Substitutions in an antibody Fv against peptide deformylase

The target was peptide deformylase from Histophilus somni, the enzyme that removes the formyl group from newly made proteins. The site lay across beta strands and neighbouring loops and helices, mixing many acidic side chains with a few hydrophobic ones.

Target sequence: MALLNVLIYPDERLKTVAEPVSVFDEELQTFIDNMFETMYHEEGIGLAATQVNVHKRIITIDIEGTKENQIVLINPKILESFGETGIEEGCLSLPGLRGFVPRKETVKVKAQNRQGEEFMLDADGLLAICIQHEIDHLNGIVFADHLSPLKRQRMKEKLLKLQKQIAKNR

Starting Fv: VH: QVQLVQSGAEVKKPGSSVKVSCKASGYTSTSSEANWVRQAPGQGLEWMGWIQPYVNMYYYNPKFKGRVTITADKSTSTAYMELSSLRSEDTAVYYCARSESRRPFRYWGQGTTVTVSS VL: DIVMTQSPDSLAVSLGERATINCRSSQSLEEVSGNNYLEWYQQKPGQPPKLLIYKASNRASGVPDRFSGSGSGTDFTLTISSLQAEDVAVYYCFHNLKTPFTFGGGTKVEIK

HC and LC mark the binder's heavy and light chains, and residues without either label belong to the target. Numbering runs sequentially along each chain and follows no antibody scheme. Every structure and outcome here was a computed prediction, with nothing measured at the bench.

Step 1 was LC Phe101Leu, in CDR-L3, where the phenylalanine only grazed target Glu117. The predicted interface after this substitution was plausibly more stable, and the variant became the running best. The leucine made no lasting contact, but nearby LC Thr99 gained a backbone hydrogen bond to Glu117. Removing a nonpolar ring beside the carboxylate may have let the loop settle.

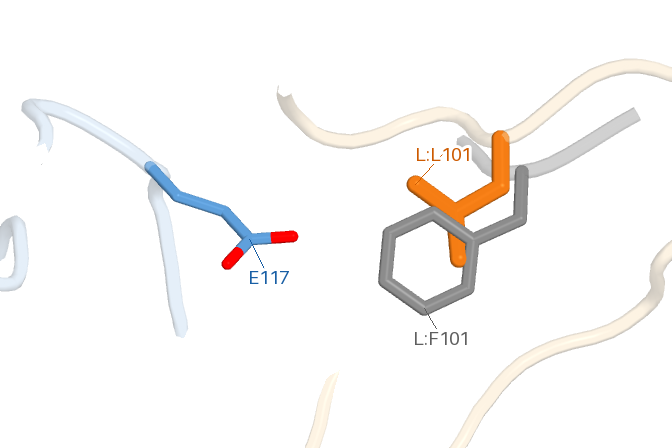
LC Phe101Leu beside target Glu117, with the old side chain gray, the new one orange and the target blue. Only one of the repeated predictions is pictured each time, with dashes for its possible hydrogen bonds; a bond that most other predictions lack is treated as absent in the text.

Step 2 was HC Tyr58Phe + LC Thr99Ile. HC Tyr58, in CDR-H2, paired backbones with target Met120, lay against Met120 and Asp122, and hydrogen-bonded to Asp122; LC Thr99 had its backbone bond to Glu117. This variant, set against the running best, was a weaker predicted binder and was dropped. Both backbone bonds survived, but the hydrogen bond to Asp122 disappeared, as did a salt bridge from HC Arg103 to Glu117. The missing tyrosine hydroxyl was a plausible cause, though neither substitution was tested alone.

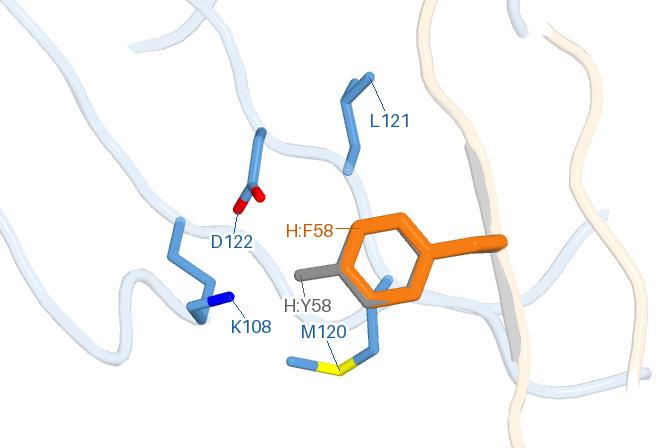
HC Tyr58Phe with target Lys108, Met120, Leu121 and Asp122.

Step 3 was HC Met57Phe + HC Arg102His + LC Thr99Asn. The methionine rested on target Phe119 and Leu121, the CDR-H3 arginine hydrogen-bonded to Gln115 and formed a salt bridge with Glu117, and the threonine also bonded to Glu117. As a variant of the running best, this was predicted to bind far more weakly and was discarded. It could not be placed reliably on the target. A rigid ring may have crowded the methionine's spot, and a shorter, mostly neutral histidine would replace a salt bridge poorly, but the effects could not be separated.

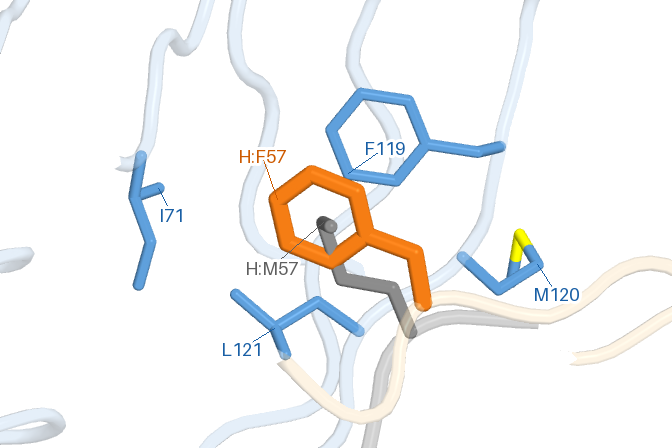
HC Met57Phe with target Ile71, Phe119, Met120 and Leu121.

Step 4 was HC Tyr54Leu + HC Val55Leu, at CDR-H2 neighbours that leaned on target Asn69 and Ile71, respectively. The modelled interface afterwards was plausibly much less stable, and the running best stood. No dependable binding geometry emerged, so there were no contacts to explain the loss.

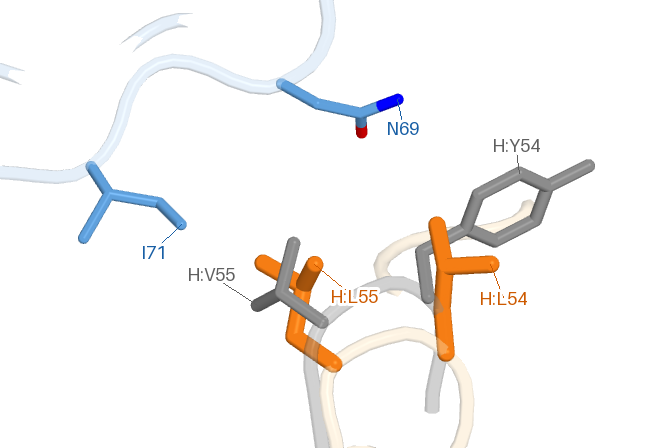
HC Tyr54Leu + HC Val55Leu with target Asn69 and Ile71.

Step 5 was HC Tyr54Leu alone, replacing the ring that lay against target Asn69. Set against the running best, the variant was computed to be a weaker binder and was not kept. Leucine still reached Asn69, but the hydrogen bonds from HC Arg102 to Gln115 and from LC Thr99 to Glu117 were lost. A branched aliphatic side chain may have suited this polar loop less well and shifted the whole Fv.

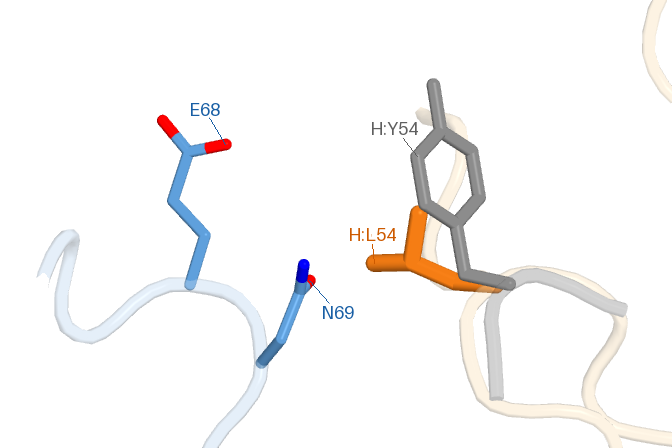
HC Tyr54Leu with target Glu68 and Asn69.

Step 6 was HC Val55Leu + LC Thr99His. The valine touched target Ile71, and the threonine made its backbone bond to Glu117. The predicted interface was plausibly more stable, and both substitutions were carried forward. HC Leu55 now spanned Asn69 and Ile71. LC His99 kept the backbone bond, pressed against Glu117 and hydrogen-bonded to the backbone of Glu118. Together these gains apparently outweighed the loss of the HC Arg103 salt bridge. Leucine at HC position 55 was therefore acceptable here, which suggested that the large loss in step 4 depended on its pairing with HC Leu54.

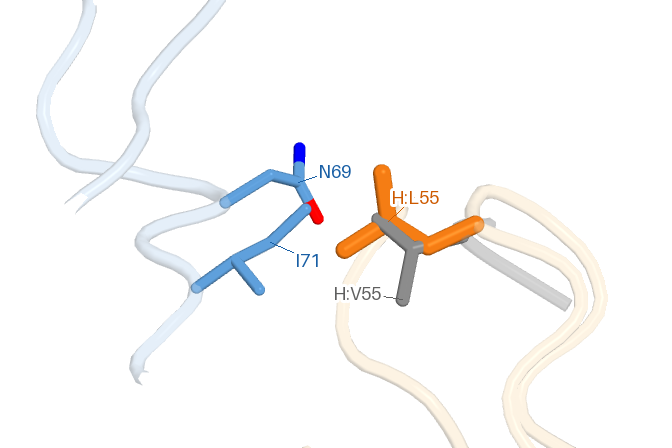
HC Val55Leu with target Asn69 and Ile71.

Step 7 was HC Thr30Val + HC Ser31Phe + HC Tyr58His. In CDR-H1, the threonine hydrogen-bonded to target Glu68 and Asn69, which the serine only brushed. The tyrosine held Met120 and Asp122 as before and now also bonded to Lys108. Compared with the running best, this variant was a far weaker predicted binder and was set aside. Its position on the target was too uncertain to read contacts from. Valine lacks threonine's hydroxyl, phenylalanine adds nonpolar bulk by a polar loop, and histidine has less reach than tyrosine; any of these could have contributed.

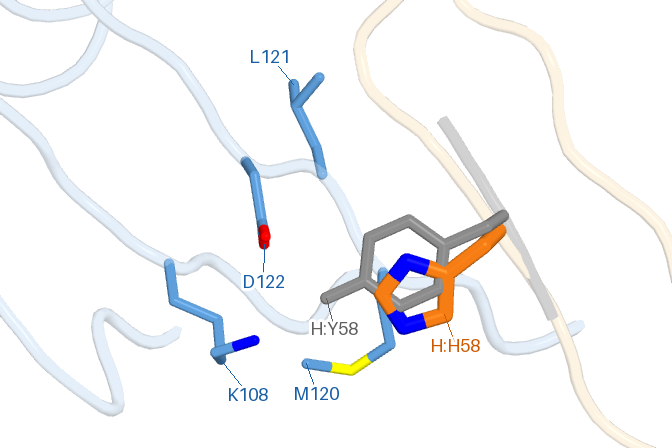
HC Tyr58His, laid onto the earlier design's pose, with target Lys108, Met120, Leu121 and Asp122.

Step 8 was LC Leu101Tyr, where the leucine had no consistent target contact. As a variant of the running best, it was a stronger predicted binder and was adopted. The tyrosine hydrogen-bonded to Glu117. Since phenylalanine had fared worse than leucine here, the benefit probably came from the hydroxyl, with the ring carrying a donor out to the carboxylate.

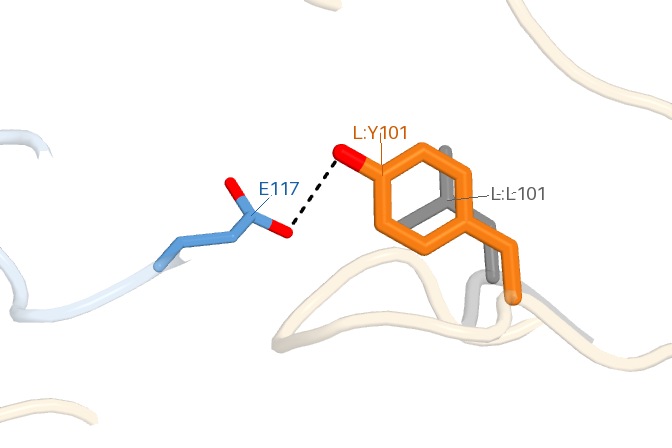
LC Leu101Tyr with target Glu117.

Step 9 was HC Met57Phe + HC Tyr59Asn. The methionine covered target Phe119 and Leu121, and the tyrosine lay along Glu118. The computed interface after this pair was plausibly far less stable, so neither was retained. No trustworthy arrangement of the complex was found. Both variants containing HC Met57Phe had now lost heavily, hinting that this hydrophobic patch preferred a flexible side chain, although lost packing at HC position 59 could also have been responsible.

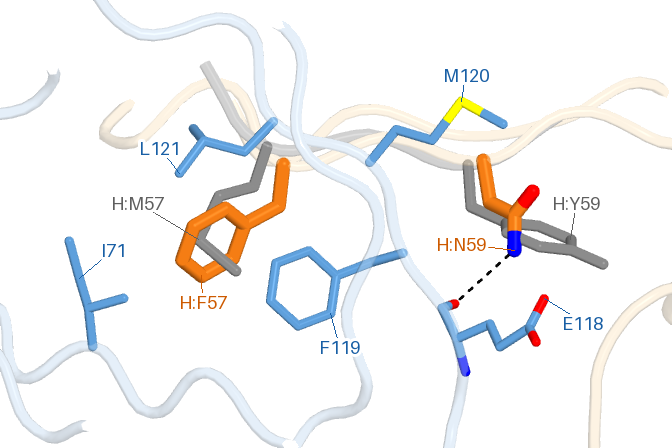
HC Met57Phe + HC Tyr59Asn with target Ile71 and Glu118 through Leu121.

Step 10 was HC Pro104Gly + LC Ser33Lys + LC Lys98Gln. The CDR-H3 proline had no regular target contact, while the CDR-L1 serine skimmed Glu26 and the CDR-L3 lysine skimmed Glu117. The variant, set against the running best, was modelled as a stronger binder and replaced it. The glycine still made no lasting contact, the glutamine remained marginal, and LC Lys33 sat near the like charge of target Arg114. These contacts did not explain the gain.

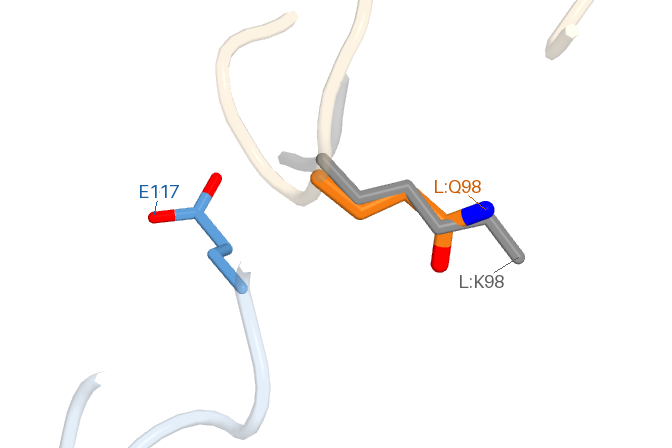
LC Lys98Gln with target Glu117.

Step 11 was LC His99Asn. The histidine lay against target Glu117, made a backbone bond to it, and bonded to the Glu118 backbone. As a variant of the running best, this was a weaker predicted binder, and histidine stayed. Asparagine kept all those contacts and even added a hydrogen bond to Glu117, so the contacts did not account for the decline. The imidazole ring may simply have filled the space better.

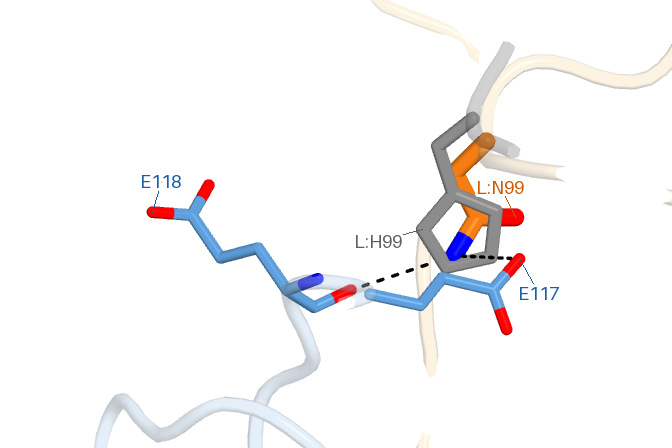
LC His99Asn with target Glu117 and Glu118.

Step 12 was HC Tyr54His. At this point the tyrosine hydrogen-bonded to target Glu64 and rested on Glu64 and Asn69. The predicted interface was plausibly about as stable as before, and the running best was unchanged. Histidine preserved the Glu64 bond and the Asn69 packing, though not the packing against Glu64. A flat ring able to donate a hydrogen bond seemed sufficient, and leucine had offered neither feature.

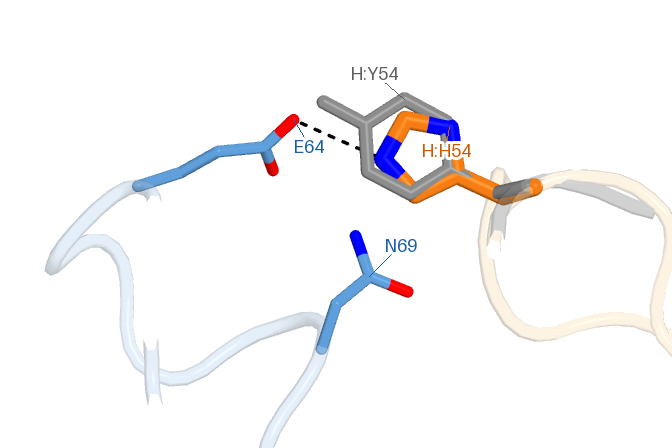
HC Tyr54His with target Glu64 and Asn69.

Step 13 was HC Tyr58Thr + LC Val32Ile. The tyrosine bonded to target Lys108 and Asp122, paired backbones with Met120 and lay over Met120 and Asp122; the CDR-L1 valine touched Asp25. Next to the running best, this variant was expected to bind far more weakly and was dropped. It found no convincing placement. Threonine was probably too short to reproduce the tyrosine's side-chain contacts, but a cost from the isoleucine could not be excluded.

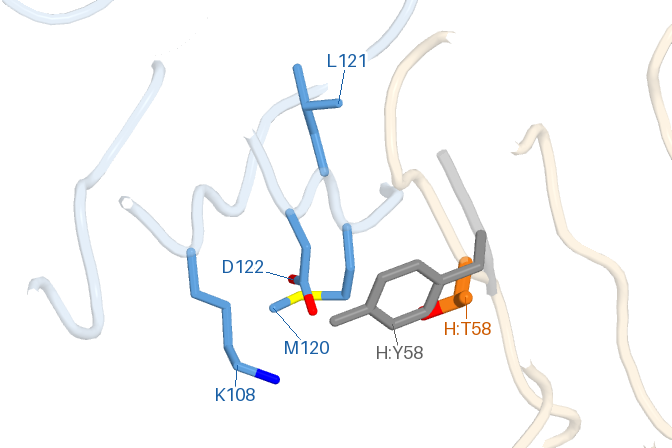
HC Tyr58Thr, laid onto the earlier design's pose, with target Lys108, Met120, Leu121 and Asp122.

Step 14 was HC Tyr54His + HC Glu100Lys + LC Glu30Leu. The tyrosine engaged target Glu64 and Asn69, while the glutamates, in CDR-H3 and CDR-L1, had no persistent target contact. As a variant of the running best, this was a stronger predicted binder and was kept. HC His54 bonded to Glu64 and lay against Glu64 and Asn69, and HC Ser29 gained a hydrogen bond to Glu68. Neither the lysine nor the leucine made steady contact. Because the histidine alone had been neutral, the gain seemed to need at least one of the others, perhaps through reduced negative charge facing an acidic site.

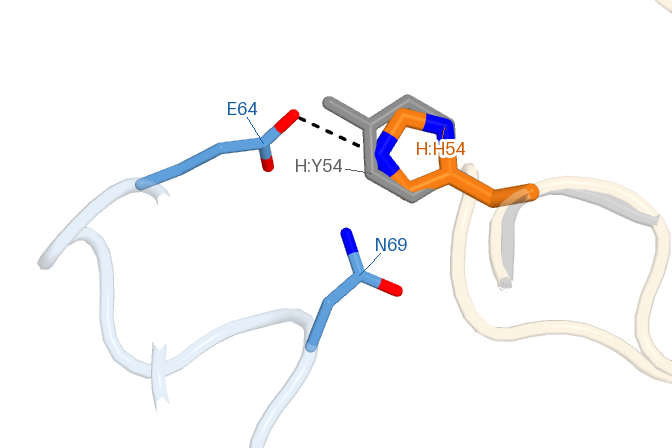
HC Tyr54His beside target Glu64 and Asn69.

The step 14 design was the best overall, with a confidently modelled interface and far stronger predicted binding than the start. It carried HC Tyr54His + Val55Leu + Glu100Lys + Pro104Gly and LC Glu30Leu + Ser33Lys + Lys98Gln + Thr99His + Phe101Tyr.

Final Fv: VH: QVQLVQSGAEVKKPGSSVKVSCKASGYTSTSSEANWVRQAPGQGLEWMGWIQPHLNMYYYNPKFKGRVTITADKSTSTAYMELSSLRSEDTAVYYCARSKSRRGFRYWGQGTTVTVSS VL: DIVMTQSPDSLAVSLGERATINCRSSQSLLEVKGNNYLEWYQQKPGQPPKLLIYKASNRASGVPDRFSGSGSGTDFTLTISSLQAEDVAVYYCFHNLQHPYTFGGGTKVEIK

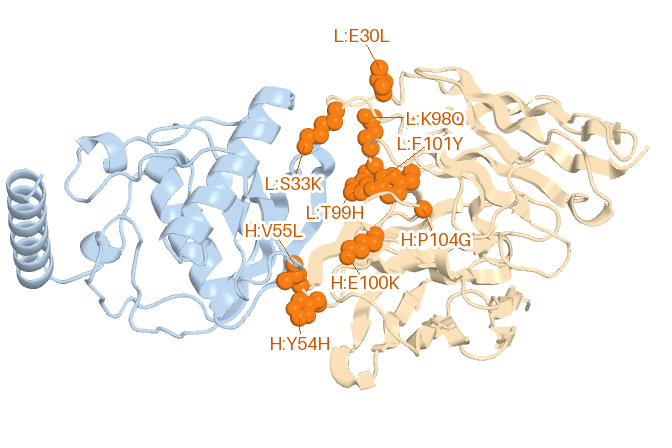
The whole final complex, with the target pale blue, the binder pale orange and side chains that differ from the start as orange spheres.

Overall, the predictions favored a binder that laid CDR-H2 along the target strand from Glu118 to Asp122. HC Asn56 and HC Tyr58 supplied backbone pairing, HC Trp50 and HC Met57 covered the hydrophobic patch at Phe119 and Leu121, and HC Tyr59 rested on Glu118. Around target Glu117 they favored a positive charge and polar rings, provided by HC Arg102, LC His99 and LC Tyr101. The stretch from Glu64 to Ile71 was best met by small hydroxyl side chains in CDR-H1, tyrosine or histidine at HC position 54, and an aliphatic residue at HC position 55. Fewer acidic residues around the binder's rim may also have helped.

The predictions disfavored leucine at HC position 54, phenylalanine at LC position 101, and asparagine in place of LC His99. Every variant that replaced HC Met57 or HC Tyr58 also lost ground, always alongside other substitutions, so the safer choice was to keep a flexible hydrophobic side chain at the first and a long, hydroxyl-bearing aromatic at the second.